Client: The target is a DNA polymerase beta domain-containing protein from Bryobacterales, possibly just one domain of it: MTLASGIEVSLESLAAICSRYRIRELAVFGSAARGDMRPGSDVDILVEFEPGTHPGLGFFRLEEELSELFGRRVDLGRKSLLKPLVRPSVLRDAVVLYAA

My starting antibody Fv is: VH: EVQLQESGPSLVKPSQTLSLTCSVTGDLVSGHRWSWIRKFPGNKLEYMGYINSLLQEVYHPSLKSRISITRDTSKNQHYLQLSSVTTEDTATYYCANGNQEYWGEGTLVTVSA VL: DIVLTQSPATLSVTPGDSVSLSCRASQSIDTDLHWYQQKSHESPRLLIKYASKLLSGIPSRFSGSGSGTDFTLSINSVETEDFGMYFCQQVLTLPLTFGGGTKLEIK

Here is the predicted structure of the unmutated complex.
Amino acid sequence: MTLASGIEVSLESLAAICSRYRIRELAVFGSAARGDMRPGSDVDILVEFEPGTHPGLGFFRLEEELSELFGRRVDLGRKSLLKPLVRPSVLRDAVVLYAA
Amino acid sequence: EVQLQESGPSLVKPSQTLSLTCSVTGDLVSGHRWSWIRKFPGNKLEYMGYINSLLQEVYHPSLKSRISITRDTSKNQHYLQLSSVTTEDTATYYCANGNQEYWGEGTLVTVSA
Amino acid sequence: DIVLTQSPATLSVTPGDSVSLSCRASQSIDTDLHWYQQKSHESPRLLIKYASKLLSGIPSRFSGSGSGTDFTLSINSVETEDFGMYFCQQVLTLPLTFGGGTKLEIK
Repeated sequence: MTLASGIEVSLESLAAICSRYRIRELAVFGSAARGDMRPGSDVDILVEFEPGTHPGLGFFRLEEELSELFGRRVDLGRKSLLKPLVRPSVLRDAVVLYAA
Repeated sequence: EVQLQESGPSLVKPSQTLSLTCSVTGDLVSGHRWSWIRKFPGNKLEYMGYINSLLQEVYHPSLKSRISITRDTSKNQHYLQLSSVTTEDTATYYCANGNQEYWGEGTLVTVSA
Repeated sequence: DIVLTQSPATLSVTPGDSVSLSCRASQSIDTDLHWYQQKSHESPRLLIKYASKLLSGIPSRFSGSGSGTDFTLSINSVETEDFGMYFCQQVLTLPLTFGGGTKLEIK
């Protein structure tokens, strides 16, 4: 899979990571999704965990594993914590890469 | 090269709000996660929390009721506010990037009557 | 909270010695452990992340090992610039916690 930004990601590897961390949905948003990414920018990732998953357990390792997969630093956010002001624009840009 | 520099008062009275600024050069504050860490007398380090690029805030549970981490993209700065301080909050305060690879020089804050 | 116990509290060595610093977690943290160095009047410096991943620019005489509850930072042939404090940090879950440190000092 090649994102609008030109970043290539294995959807099979992504699915394996998401399954292990009990992720219900994972999306790329922001500049990486739109294709206007600056050099050195983080890849913005939005996740929603399965119900009953411990928020924050292994969260930083998940971010590190995703960074390795995308070949760039990932800034990992949670969909359930999106503030109302930013929610419409974030979700409008989002490209879902994994759904359980 | 990313550089971080803390600034703010070195002395704060009990019950007041501690306010510190982290100035970022060499990168944009808006593109990253930013953390605050403090070191108490006796070499005890405490991770206080972070703010990410979506302005989502994650805090140490014992601090959650009185801590705020914010940012200002126009000034390329991020901030720590800690309300209702006591002498137990006397520490050296560091700002760091999200993976803690880059740290500021640290600033000693003393809370004393 | 996950408690990290570092031992020994102080380690006195001569330059050229090889040393190991221990960090033990109160519960399994898999490999979610970082190691920092802090010299006098300096900020902490990240050396190793996730138990064994050496950061770019850190001398290869530093290495890390361990998983679960027992972790080791090794320094092969200590140099004079290596003296200072060493801290471990668990990054599995909040609150993120640090060990109490090991002081590496000249004998």

How does it sit?

Consultant: All the structures and effects I describe are computed from predicted complexes, not measured. H: and L: mark the antibody's heavy and light chains, each numbered sequentially, and unprefixed residues belong to the target.

CDR-H2 lies against the target's strands at Asp44 and Asp75 and reaches Leu81 and Lys83, while CDR-H1 meets Asp42 and Glu63. The light chain covers a helical face, forming salt bridges with Arg61, Glu64 and Glu68. Both chains touch Phe60.

Client: What does H:p.Gly31Asp do?

Consultant: This CDR-H1 glycine only grazes Asp42. The substitution is predicted to stabilize the complex, so this design becomes the current lead. The aspartate rests against Ser41 and hydrogen-bonds to it, probably giving a polar loop a partner that glycine cannot supply. L:Tyr50 also gains a hydrogen bond to the Arg61 backbone.

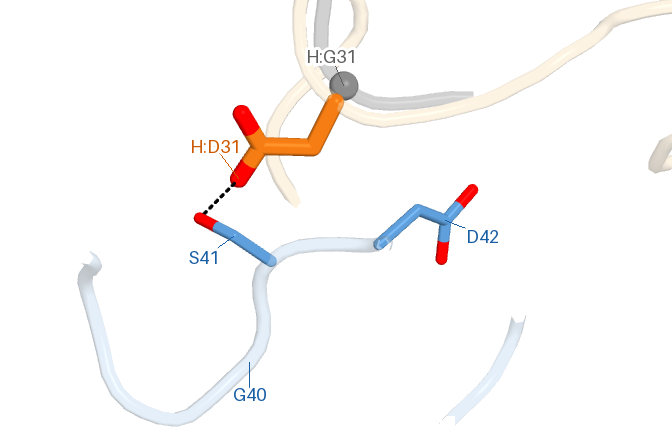
H:p.Gly31Asp beside Gly40, Ser41 and Asp42, with the old residue gray, the new one orange and target residues blue. In every panel, a dashed line is a polar contact in that particular model; the discussion ignores those that don't recur across predictions.

Client: And H:p.Asn99Asp on top of that?

Consultant: The asparagine, in CDR-H3, just brushes Arg73. This design is inferior by the score. Despite its complementary charge, the aspartate finds no lasting contact, and L:Tyr50 loses its bond to the Arg61 backbone. A nearby arginine apparently does not guarantee a salt bridge.

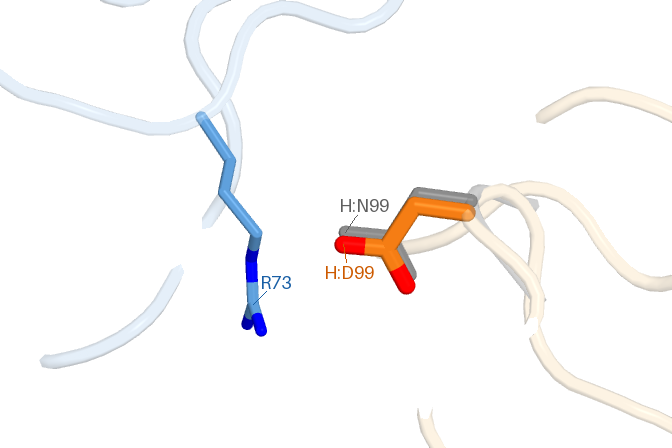
H:p.Asn99Asp with target Arg73.

Client: How about H:p.Gln56Asp?

Consultant: In CDR-H2, this glutamine hydrogen-bonds to the Arg78 backbone and leans on Leu81. Computed binding goes down sharply. The complex cannot be modelled reliably, so I cannot describe new contacts. Aspartate may be too short to reach that backbone, and its charge may sit poorly beside a leucine.

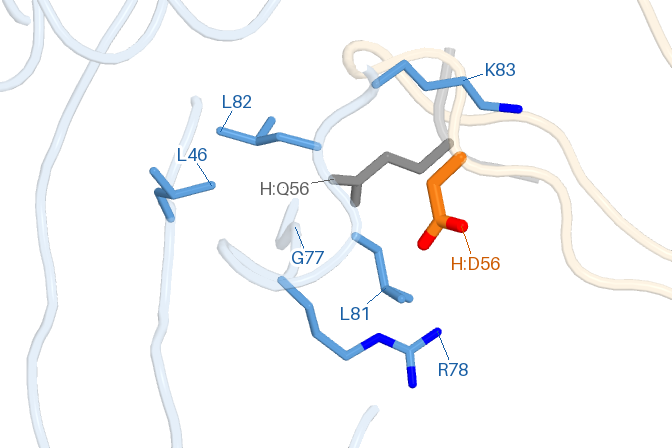
H:p.Gln56Asp near Gly77, Arg78, Leu81 and Lys83.

Client: What happens with H:p.Ser53Lys?

Consultant: This CDR-H2 serine hydrogen-bonds to Asp44 and Asp75, and its backbone also bonds to Asp75. The substitution is computed to be strongly unfavorable. Lysine forms a salt bridge with Asp44, but the hydrogen bonds disappear, H:Asp31 leaves Ser41, and H:His32 no longer nestles against Asp42. The site seems to need a small, precisely placed hydroxyl more than an opposite charge.

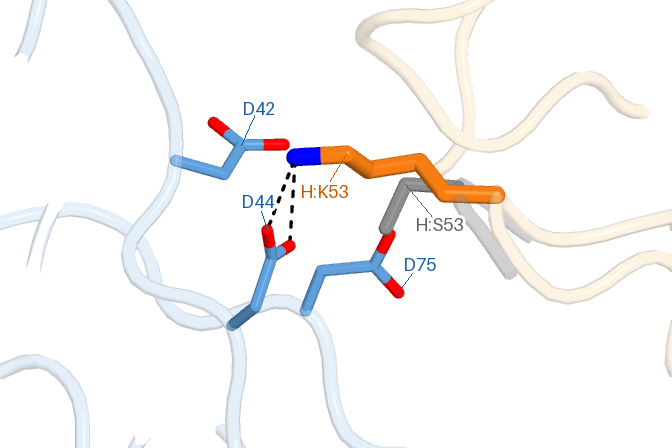
H:p.Ser53Lys with Asp42, Asp44 and Asp75.

Client: On the light chain, what about L:p.Asp30Ser?

Consultant: That CDR-L1 aspartate forms a salt bridge with Arg61. Replacing it is expected to reduce affinity. Serine makes no persistent contact, and the hydrogen bonds from L:Tyr50 to the Arg61 backbone and from L:Leu92 to Gly58 are lost. The charge pair probably helps hold the neighboring loops on the target.

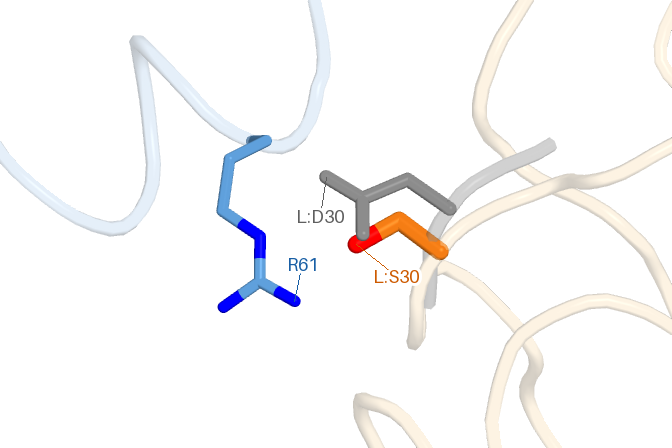
L:p.Asp30Ser with target Arg61.

Client: And L:p.Leu96Ile?

Consultant: This CDR-L3 leucine sits against Phe60. The design is inferior to the current lead by the score. Isoleucine still touches Phe60, but L:Leu92 comes away from Leu57 and L:Tyr50 loses the Arg61 backbone bond. Branching closer to the main chain may nudge the loop.

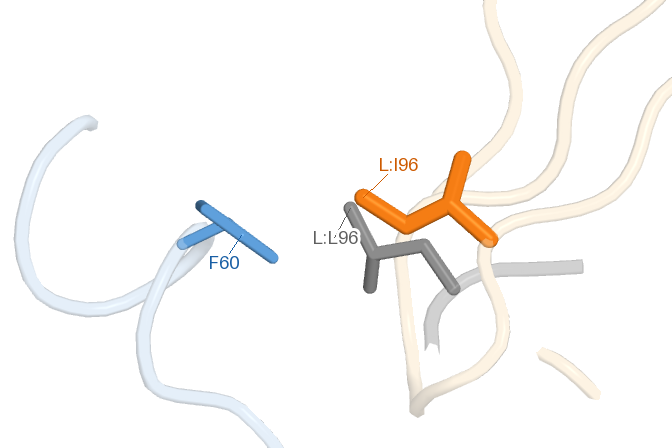
L:p.Leu96Ile with target Phe60.

Client: What does L:p.Leu92Arg do in the same loop?

Consultant: The leucine lies against Leu57, and its backbone hydrogen-bonds to that of Gly58. The substitution is predicted to destabilize the complex. Arginine only skims Gly56, Leu57 and Gly58. L:Thr93 takes up contact with Leu57, but L:Asp30 and L:Tyr50 lose their bonds to Arg61. A positive side chain likely suits neither this nonpolar patch nor the nearby Arg61.

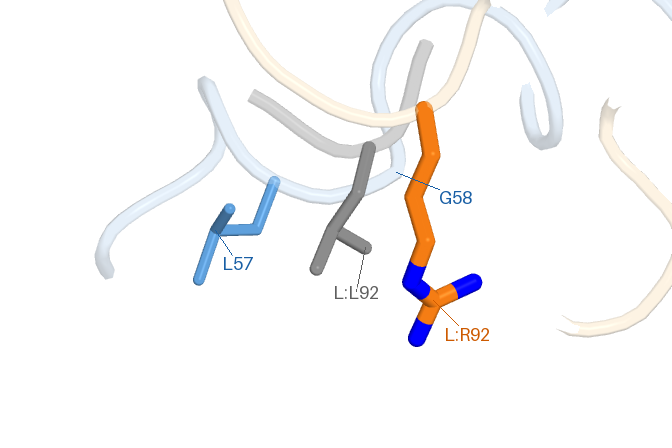
L:p.Leu92Arg beside Leu57 and Gly58.

Client: How does H:p.Tyr50Ile fare?

Consultant: This CDR-H2 tyrosine rests on Phe60. Computed binding goes down. Isoleucine has no stable target contact, H:Arg33 moves from Phe60 to Asp75, and L:Leu92 leaves Leu57. New bonds from H:Asn52 to the Leu76 backbone and from L:Lys53 to Glu64 do not compensate. Tyrosine's reach and shape probably fit Phe60 better.

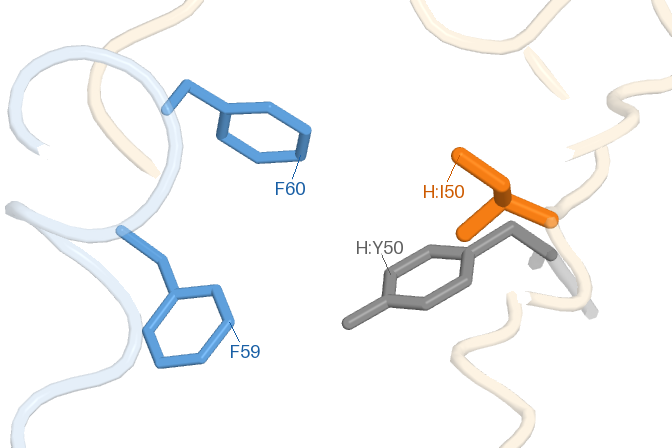
H:p.Tyr50Ile with Phe59 and Phe60.

Client: What about H:p.Leu54Phe?

Consultant: Also in CDR-H2, this leucine contacts a hydrophobic patch of Phe29, Leu46, Leu82 and Val90. The substitution is expected to enhance affinity greatly, and it joins H:Asp31 in the current lead. Phenylalanine keeps Phe29 and Leu46, and trades the others for Asp44, Asp75 and Gly77. H:Leu55 now also presses on Lys83, and H:Gln56 on Gly77. The broad, flat ring seems to cover the strand surface more fully and seat the loop more closely.

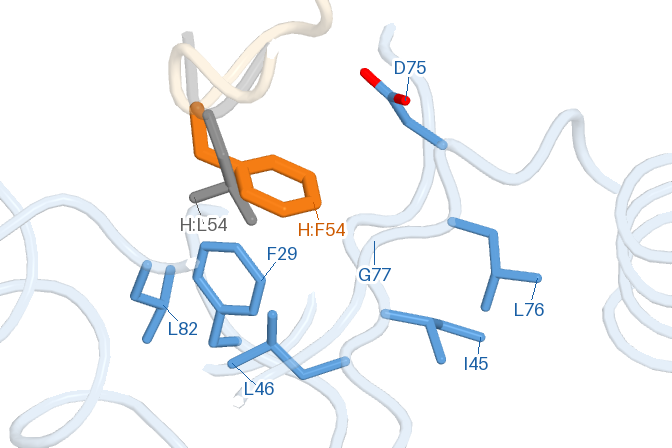
H:p.Leu54Phe among Phe29, Leu46, Asp75, Gly77 and Leu82.

Client: And L:p.Tyr50Arg?

Consultant: This tyrosine, in CDR-L2, lies across Arg61 and Glu64 and hydrogen-bonds to the Phe60 backbone. The change is computed to be unfavorable. Arginine still touches Glu64, but loses the hydrogen bond and puts positive charge next to Arg61. L:Leu92 also detaches from Leu57 and Gly58. A neutral ring likely suits a spot between opposite charges better.

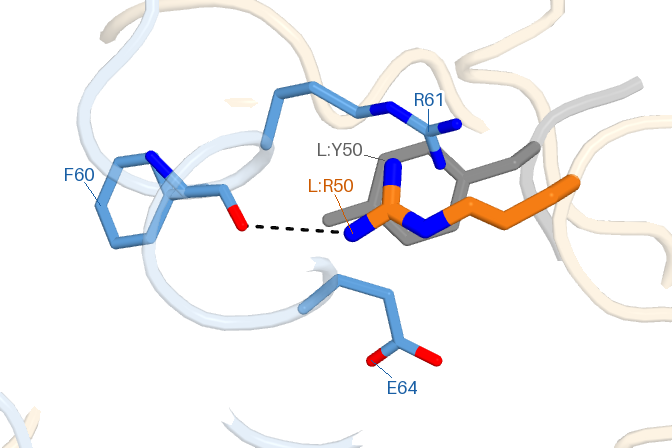
L:p.Tyr50Arg with Phe60, Arg61 and Glu64.

Client: What comes of L:p.Asp32Glu?

Consultant: The CDR-L1 aspartate sits against Arg61 and forms a salt bridge with it. This design is far inferior by the score. Glutamate keeps both interactions, so the contacts do not explain the drop. The extra methylene might strain a tight fit, but that is conjecture.

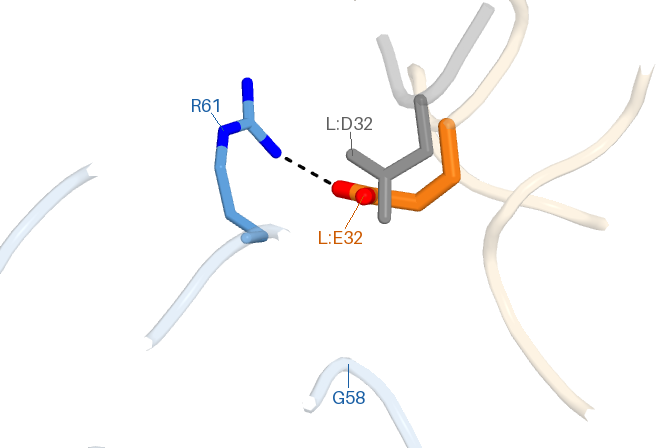
L:p.Asp32Glu near Gly58 and Arg61.

Client: And H:p.Arg33Lys?

Consultant: This CDR-H1 arginine touches Phe60 and forms a salt bridge with Glu63. Computed binding goes up, and the lysine is carried into the current lead. It keeps the Glu63 bridge and lies against Asp75 instead of Phe60. Its slimmer tip may fit better between the acidic residues.

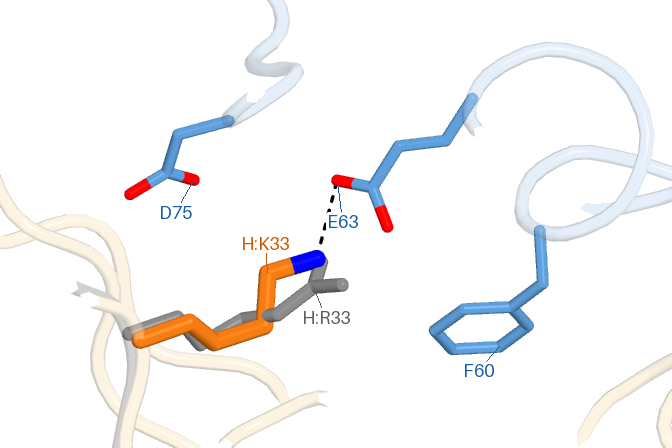
H:p.Arg33Lys with Phe60, Glu63 and Asp75.

Client: How about H:p.Glu57Trp?

Consultant: In CDR-H2, the glutamate pairs with the charge of Lys83. The substitution is expected to reduce affinity. Tryptophan lies against Lys83 but cannot form the salt bridge, and H:Leu55 loses both its backbone hydrogen bond and its packing there. The acid probably holds the lysine in position for its neighbor.

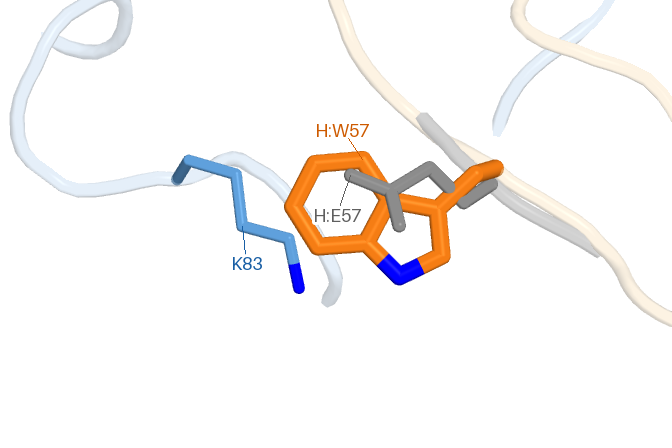
H:p.Glu57Trp with target Lys83.

Client: What does H:p.Ser53Asp do?

Consultant: This is again the serine that hydrogen-bonds to Asp44 and Asp75. The substitution is predicted to destabilize the complex severely. Aspartate gains a salt bridge with Arg73 but sits close to the like charges of Glu63 and Asp75. The binder shifts, and CDR-H1 loses contacts with Arg38 and Ser41. Given the lysine result, serine's size and hydrogen bonding seem to matter more than either charge.

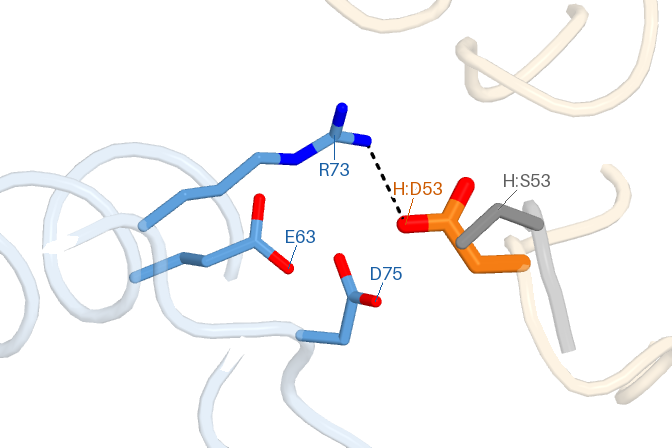
H:p.Ser53Asp with Glu63, Arg73 and Asp75, the old binder overlaid on the new pose.

Client: And H:p.Asp31Arg?

Consultant: In the current lead, this aspartate touches Ser41 and forms a salt bridge with Arg38. Computed binding goes down steeply. The new arginine lies against Arg38, positive beside positive, while H:Leu28 leaves Arg38 and H:Lys33 leaves Asp75. Repulsion is the likely cause, consistent with aspartate outperforming glycine here.

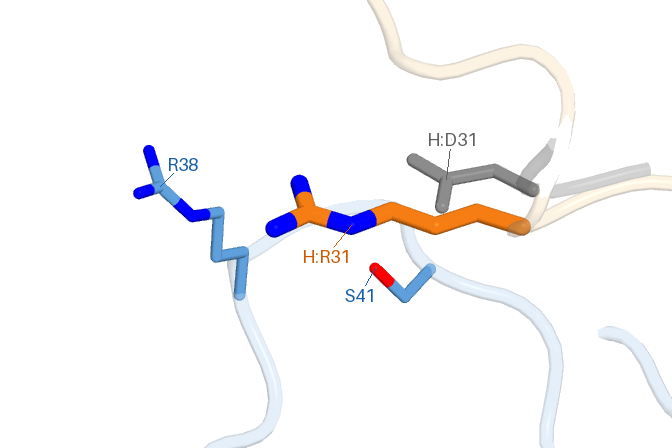
H:p.Asp31Arg with Arg38 and Ser41.

Client: What about H:p.Tyr50Trp?

Consultant: The tyrosine still rests on Phe60 in the current lead. This substitution is computed to be unfavorable. Tryptophan also contacts Phe60, so the contacts offer no clear reason. Since isoleucine also falls short, the site may prefer tyrosine's particular size or its hydroxyl.

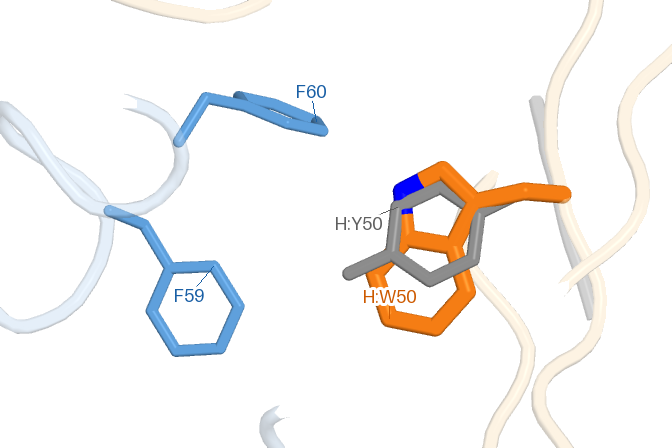
H:p.Tyr50Trp with Phe59 and Phe60.

Client: Which design is best overall?

Consultant: It is H:p.Gly31Asp+p.Arg33Lys+p.Leu54Phe, with the light chain unchanged. It is far superior to the start by the score, its interface is predicted with confidence, and the phenylalanine brings the largest step.

Its sequence is: VH: EVQLQESGPSLVKPSQTLSLTCSVTGDLVSDHKWSWIRKFPGNKLEYMGYINSFLQEVYHPSLKSRISITRDTSKNQHYLQLSSVTTEDTATYYCANGNQEYWGEGTLVTVSA VL: DIVLTQSPATLSVTPGDSVSLSCRASQSIDTDLHWYQQKSHESPRLLIKYASKLLSGIPSRFSGSGSGTDFTLSINSVETEDFGMYFCQQVLTLPLTFGGGTKLEIK

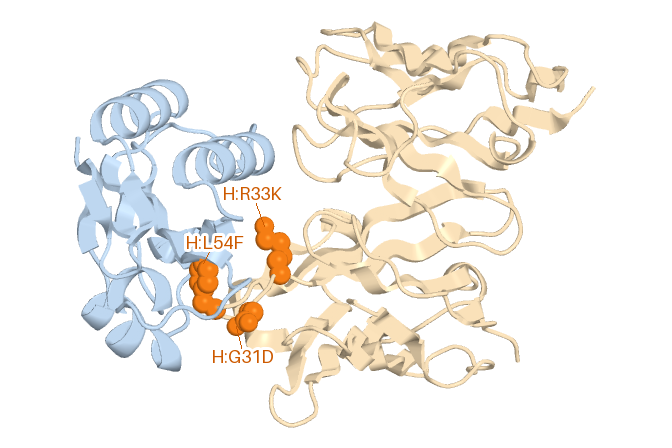
The whole final complex, with the target pale blue, the binder pale orange and the side chains that differ from the start as orange spheres.

Client: So what does this target want from a binder?

Consultant: On the strands, the predictions favor a flat aromatic ring at H:Phe54 over Phe29 and Leu46, a small hydroxyl at H:Ser53 for Asp44 and Asp75, and a long neutral amide at H:Gln56 reaching the Arg78 backbone. Around these they favor matched charges: H:Asp31 for Arg38, H:Lys33 for Glu63, H:Glu57 for Lys83, and L:Asp30 and L:Asp32 for Arg61. Along the helix and its adjoining loop, they favor H:Tyr50 and L:Leu96 on Phe60, L:Tyr50 across Arg61 and Glu64, and L:Leu92 on Leu57.

They disfavor positive charge beside Arg38 or Arg61, either charge in place of H:Ser53, aspartate in place of H:Gln56 or H:Asn99, and giving up the salt bridges to Arg61 or Lys83. Even similar side chains need caution, since at L:Asp32, L:Leu96 and H:Tyr50 a close relative keeps the contact yet lowers predicted binding.